Designing a minibinder against a Burkholderiales DUF192 domain-containing protein

The surface this binder covers is a group of strands and loops on a DUF192 domain-containing protein from Burkholderiales. A tryptophan and neighboring arginines mark one end, another tryptophan marks the other, and mostly hydrophobic side chains lie between. The 69-residue minibinder meets this surface chiefly with its fourth strand and its helix.

Target sequence: MSRSRHSLIPLRIDGQPTRREVAHRRGWLGHALAFQGKDAQPGACGTWLMRCHSVVNLHRSVDIAFLGEDGTVIKVCAKVRPWEVVICRKASSALTLRRGLASRLGLRPGVPLDLHA

Starting binder sequence: MERLLDTYRFRLKEGELKIYVYKTPNSFKLKLKHKKKVAILEFSDEEEFEEFVESLLEVVEELIREERR

Folding the sequences together gives this model.
Amino acid sequence: MSRSRHSLIPLRIDGQPTRREVAHRRGWLGHALAFQGKDAQPGACGTWLMRCHSVVNLHRSVDIAFLGEDGTVIKVCAKVRPWEVVICRKASSALTLRRGLASRLGLRPGVPLDLHA
Amino acid sequence: MERLLDTYRFRLKEGELKIYVYKTPNSFKLKLKHKKKVAILEFSDEEEFEEFVESLLEVVEELIREERR
């Protein structure tokens, strides 16, 4: 059983590399779970939740950026608390980040992200 | 008309988490209640619903174990 960097995805913002990587997880019919698992991948600054428009946050306060099909940020929900649900019906995926990181990365509606699995 | 199938209760550090599982004529619903927060999620596919519920319960149990350390 390996803790593999093969599952991490380079994060690019506005066409530029950020030197950060994210893990990924799929959703279930538009719903996804945001949490830090016991086998969390070291080096990941967040998790890309694919195929969702609704996120249940289960663990720690996080920032959540909802993305359109083209990877453009639609909505940023900062400091989402545990057991909160955030929804963005226009979104095709969501990026969960450590609390405060969305601001430091300049994420806001209209910013294009590039995530390739 | 929805029918309650299951209820799960978890004692967390900051109060009780209740998860209610419903079947409707065409869908499945989850209601998550913690303190005064309520979230409702709806699923149209039974297999995806069951996988989501299983994943949710596993994560909740892990978080409870983490709180007890």

At the start, the binder's fourth strand runs alongside target H31, to which binder E42 makes a backbone hydrogen bond. The helix reaches from target R26 and W28 across L33 to L58 and W83. All structures and outcomes here are computational predictions, not measurements. Each round applies its mutations to the best binder so far, called the current lead.

In round 1, as a result of Y20->W, F43->W and S55->E, predicted affinity rises sharply. On the fourth strand, W43 keeps the old contact with target H31 and adds packing against target L29 and a hydrogen bond to the backbone of target W28, which a phenylalanine ring cannot donate. On the helix, the longer E55 reaches target L33 as well as W28. Position 20 has no steady target contact either way, and binder L41 loses target V56. The credit cannot be divided, and all three mutations carry forward.

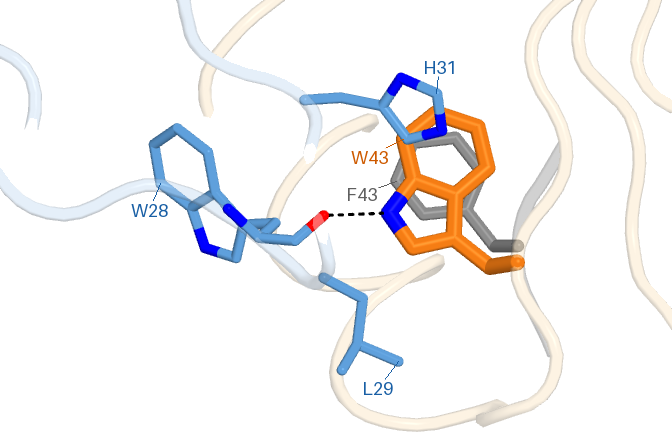
F43->W beside target W28, L29 and H31, with the old side chain gray, the new one orange and target residues blue. Each close-up shows one of several predicted models, with close polar atoms joined by dashes; the text follows the consensus of the predictions, so the two can differ.

Round 2 brings E48->W, with predicted binding probably indistinguishable from the current lead's. This helix position trades its salt bridge to target R26 for packing against that arginine and stays against target W28 and L29, while binder L63 loses target W83. The broad ring may compensate for the lost charge pair. E48 stays.

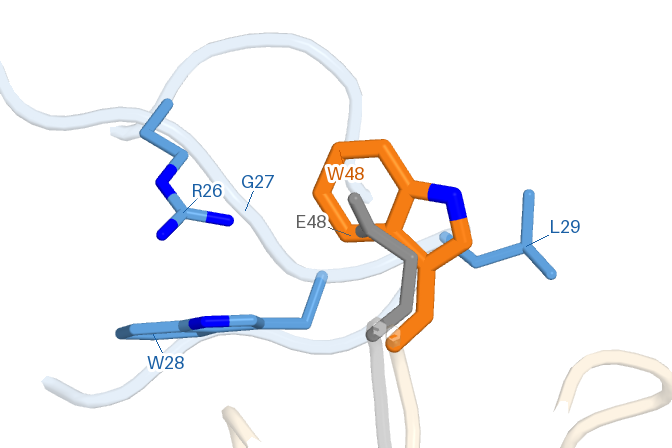
E48->W with target R26, W28 and L29.

In round 3, L32->M, E51->W and E66->V make for a much worse predicted binder. M32, on the third strand, gains packing against target V56 and W83. On the helix, W51 gives up a salt bridge to target R26 and only grazes target W28, while V66 loses faint contacts with target K38 and H59. No single cause is isolated, and the set is dropped.

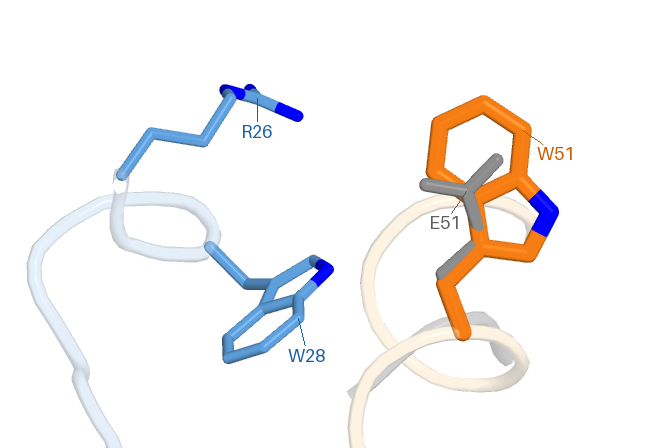
E51->W with target R26 and W28.

Round 4 concerns A39->E, F52->D and V59->I: modelled binding worsens greatly. The variant cannot be placed reliably on the target. In the current lead, A39 rests on target V85, F52 sits among target W28, H31, A32 and L33, and V59 meets target F35 and L58. Putting carboxylates into two nonpolar contacts is a plausible cause, since burying a charge strips it of water.

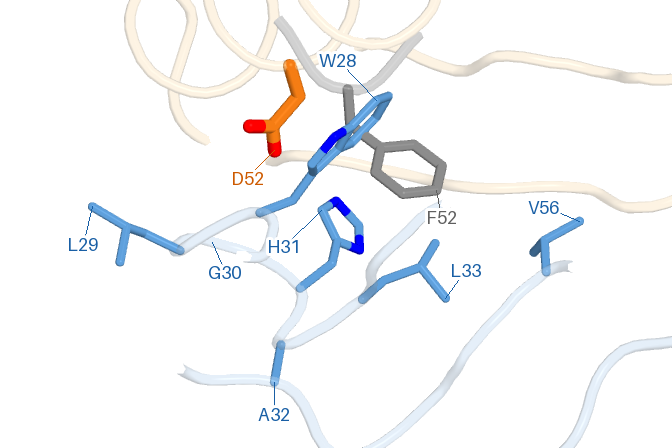
F52->D with target W28, H31, A32 and L33.

With L41->N, E62->V and E66->L in round 5, predicted affinity falls steeply. No dependable binding arrangement emerges, so only the old contacts offer clues. The mutations remove a leucine lying against target H31, a salt bridge from position 62 to target K38, and a marginal contact near the helix end. Either of the first two losses could matter.

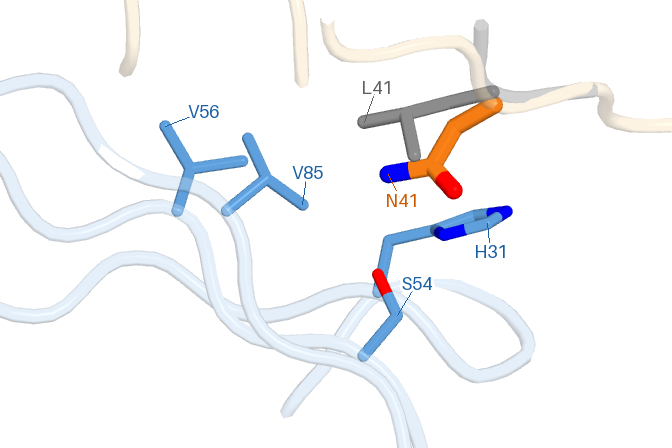
L41->N, overlaid on the earlier design's pose, with target H31, S54, V56 and V85.

Round 6 introduces L41->I, E48->D and E62->R, expected to bind far more loosely than the current lead. I41 adds target V56 and V85 to its contact with H31, and R62 pairs with target D39 instead of K38. The shorter D48 keeps the salt bridge to target R26 but leaves target L29, and binder L56 loses target L58. With gains alongside the losses, the contacts do not explain so large a drop.

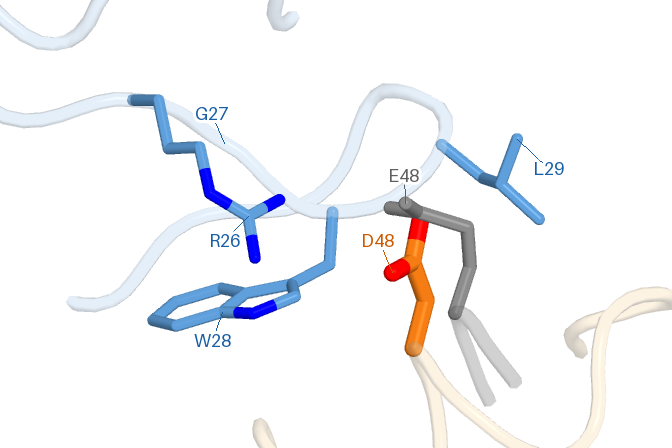
E48->D with target R26, W28 and L29.

In round 7, L41->E alone yields a much poorer predicted binder. Leucine lies against target H31 from the fourth strand, whereas the glutamate variant finds no convincing placement. This suggests that the site wants a nonpolar side chain and tolerates charge badly.

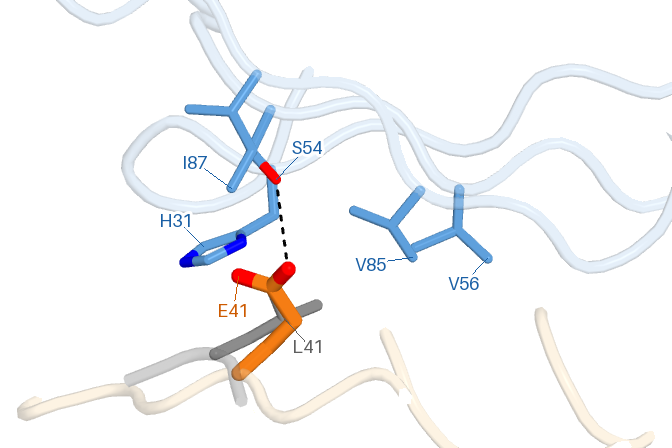
L41->E with target H31, S54, V56 and V85.

The mutation in round 8 is F52->L, and computed binding deteriorates severely. The phenylalanine spans target W28, H31, A32 and L33, and without it the complex becomes uncertain. Leucine is also hydrophobic, so the size and flat shape of the ring probably matter.

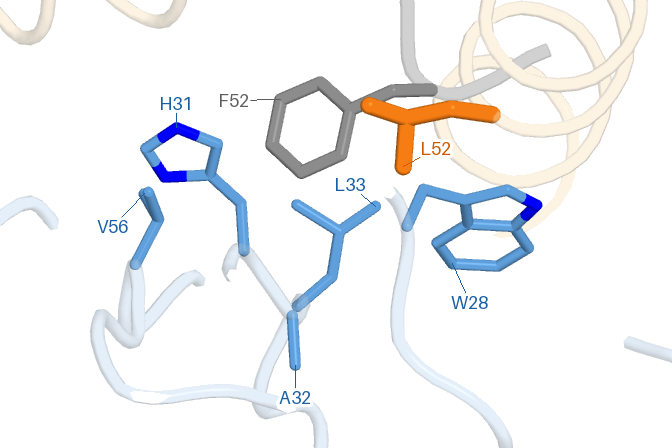
F52->L with target W28, H31, A32 and L33.

As a result of H34->Y, E48->D and L56->R in round 9, expected affinity drops sharply. The new contacts cannot be trusted. In the current lead, H34 on the third strand touches target W83, E48 pairs with target R26, and L56 covers target L33 and L58. An arginine between those leucines is a reasonable suspect, though it is not tested alone.

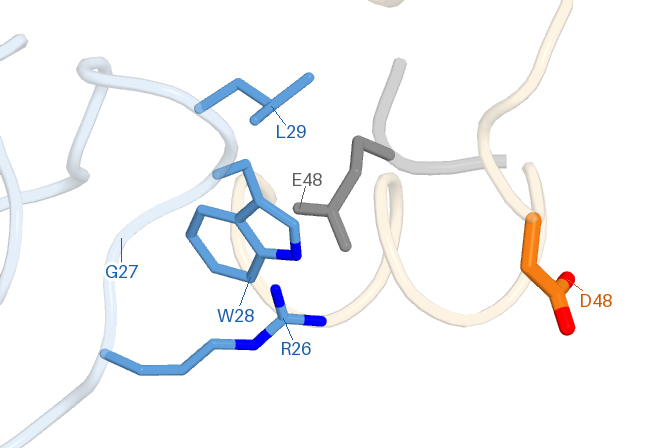
E48->D, overlaid on the earlier design's pose, with target R26, W28 and L29.

Round 10 tries D45->Y, which is predicted to bind more loosely than the current lead. The aspartate, in a binder loop, only brushes target L29, whereas tyrosine packs against it. That added contact does not account for the loss. The round 1 design remains the current lead.

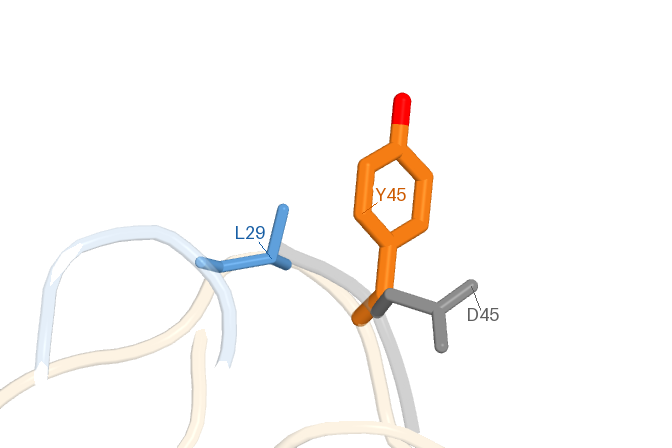
D45->Y with target L29.

In round 11, E51->G makes for a much better predicted binder. Glycine surrenders the salt bridge to target R26 and hardly reaches target W28, so the benefit is probably indirect. Binder E55 gains a salt bridge to target R25, and binder K37 gains a hydrogen bond to the backbone of target P82 and packing against target W83. Meanwhile E55 stops packing against target W28, and binder V60 and L63 leave target W83. Although glycine usually destabilizes a helix, removing this side chain may let the binder settle differently. G51 carries forward.

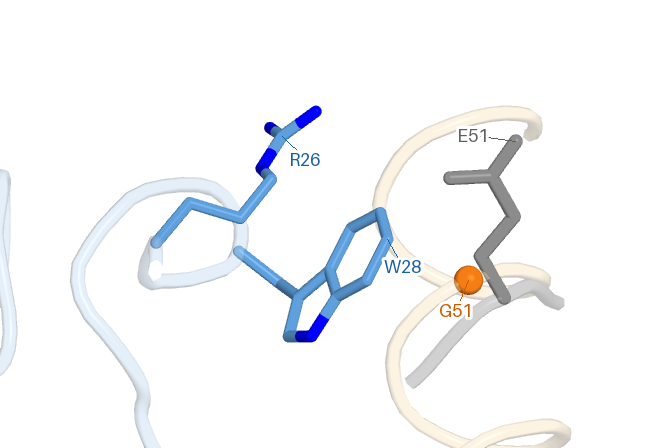
E51->G with target R26 and W28.

Round 12 concerns E42->F, F52->W and E58->S: predicted binding worsens greatly. F42 keeps the backbone hydrogen bond to target H31, and S58 loses only a glancing contact with target K38. W52 exchanges target A32 for V56 and bonds to the backbone of target H31. Despite some gains elsewhere, binder W43 loses its hydrogen bond, E48 its salt bridge and A39 its packing. The larger ring may displace its neighbors, and the set is discarded.

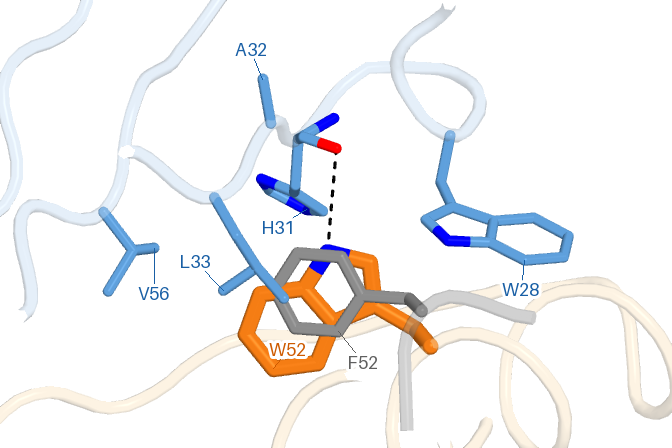
F52->W with target W28, H31, A32, L33 and V56.

When L41->E is applied in round 13, now alongside G51, modelled affinity again falls steeply. This time the glutamate can be placed, touching target H31 and hydrogen bonding to target H31 and S54. Those bonds apparently fail to repay the cost of putting a charge where leucine sat.

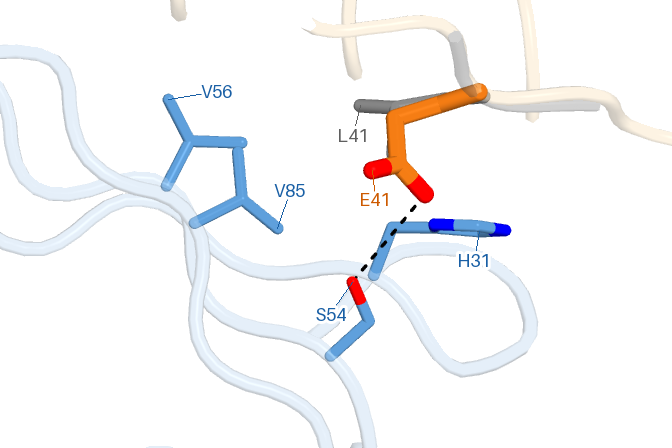
L41->E with target H31, S54, V56 and V85.

Round 14 combines L12->V, L41->R and E55->Q, with predicted binding far looser than the current lead's. No reliable complex results. The mutations shorten a first-strand contact with target W83, put a positive charge beside target H31, and neutralize the partner of target R25. Any could contribute, although the result fits the earlier trouble with charge at position 41.

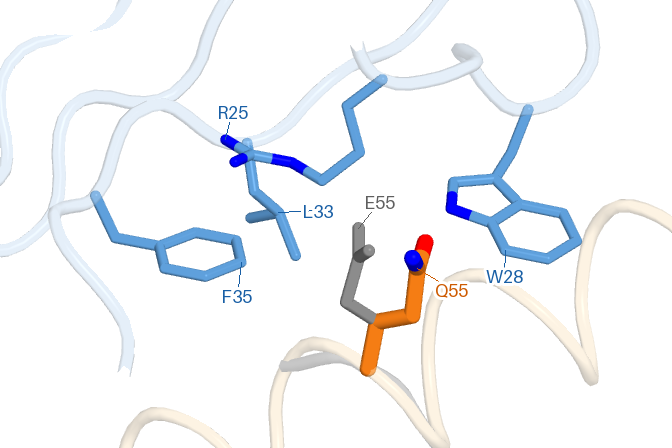
E55->Q, overlaid on the earlier design's pose, with target R25, W28, L33 and F35.

In round 15, V59->Y gives a better predicted binder. From the helix, tyrosine keeps valine's contacts with target F35 and L58, extends to target H59 and W83, and hydrogen bonds to that histidine. A long ring with a polar tip seems to suit this partly polar patch of loops. Binder F52 also gains target V56, while binder K37 leaves target P82, W83 and E84 and approaches the like-charged target R81. Y59 joins the current lead.

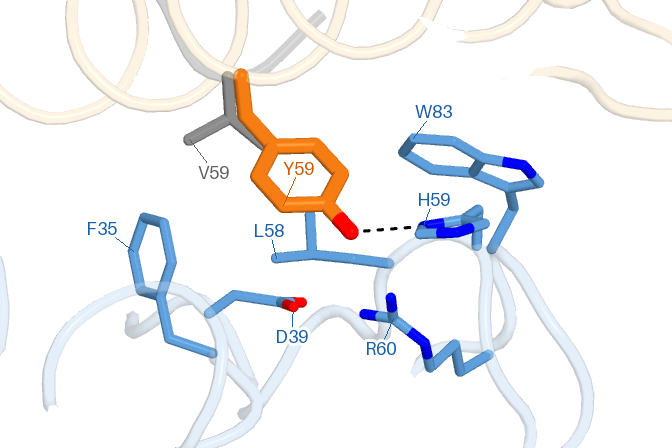
V59->Y with target F35, L58, H59 and W83.

The mutation in round 16 is E48->V, and computed binding becomes much weaker. Glutamate pairs with target R26, lies against target W28 and L29, and hydrogen bonds to the L29 backbone. The valine variant has no trustworthy placement, perhaps because it offers neither glutamate's polar interactions nor tryptophan's broad surface.

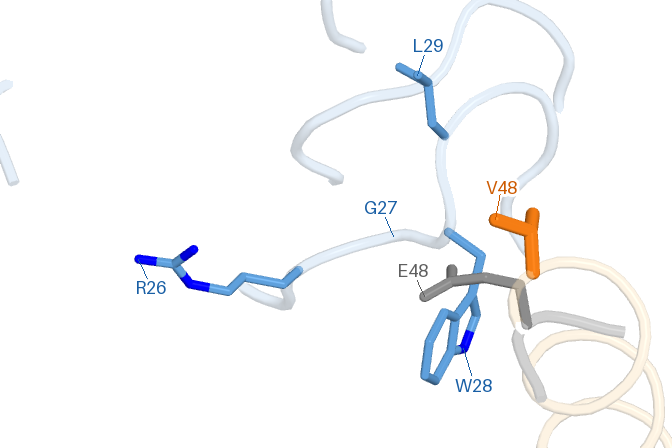
E48->V with target R26, W28 and L29.

As a result of E48->N in round 17, predicted affinity decreases. Asparagine preserves the packing and the bond to the backbone of target L29, but meets target R26 with a hydrogen bond in place of a salt bridge. For a side chain this small, charge appears to matter. E48 is retained.

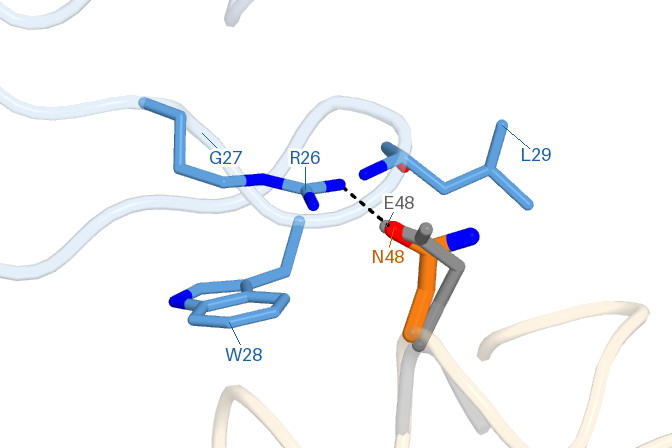
E48->N with target R26, W28 and L29.

Round 18 tries L56->F, whose predicted binding is probably level with the current lead's. The helix residue keeps target L33 and adds target L58 and W83, and binder L63 also regains target W83. There seems to be room for a ring but no reward for it, so L56 stays.

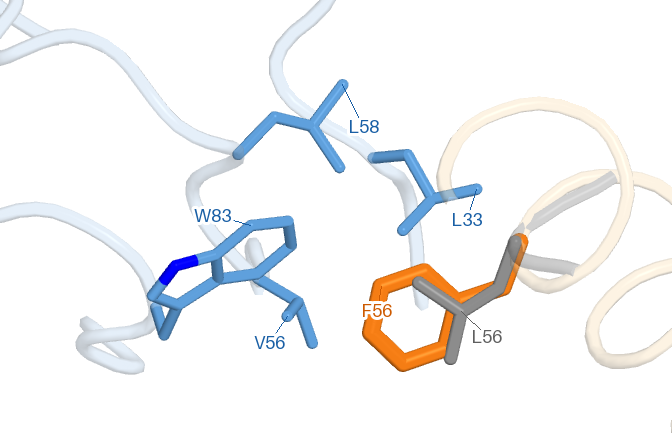
L56->F with target L33, L58 and W83.

In round 19, F52->W alone makes for a far worse predicted binder. Phenylalanine fits among target W28, H31, A32, L33 and V56, while the tryptophan variant cannot be positioned with confidence. Together with the leucine result, this suggests a site closely matched to phenylalanine.

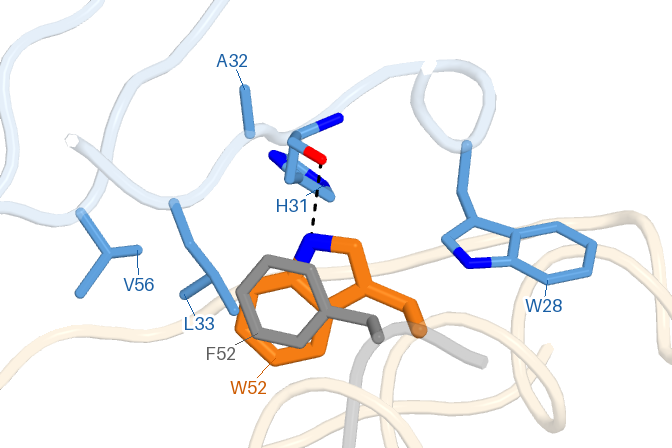
F52->W with target W28, H31, A32, L33 and V56.

The best design overall is that of round 15, which carries Y20->W, F43->W, E51->G, S55->E and V59->Y. Its interface is modelled with confidence, and it is predicted to bind far better than the start.

Final binder sequence: MERLLDTYRFRLKEGELKIWVYKTPNSFKLKLKHKKKVAILEWSDEEEFEGFVEELLEYVEELIREERR

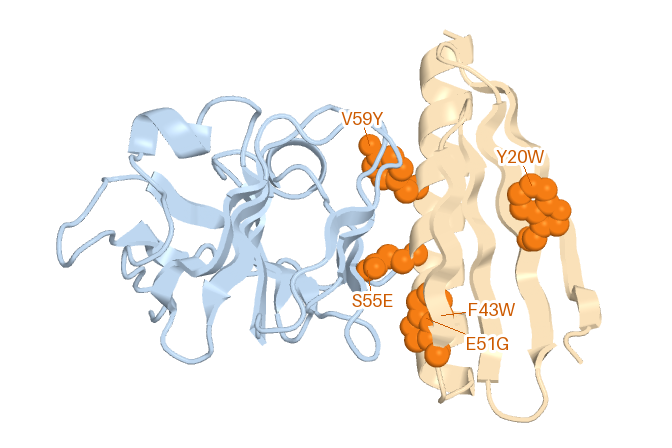
The whole final complex, with the target pale blue, the binder pale orange and side chains that differ from the start as orange spheres.

Against this target, the predictions favor a nonpolar center, with binder L41 and F52 covering target H31 and V56. Near target R25, R26 and W28, they favor glycine at binder position 51 and glutamate at 48, where tryptophan also serves in an earlier lead. Binder W43 and E55 make both packing and polar contacts there, though their benefit is seen only jointly with W20. Toward target H59 and W83, the predictions favor tyrosine at binder position 59 and accept leucine or phenylalanine at 56. They disfavor charge at 41, a smaller or larger replacement for F52, valine or asparagine at 48, and tyrosine at 45. Added contacts alone do not reliably improve predicted binding, so the safest changes leave the fit around target W28 and H31 intact.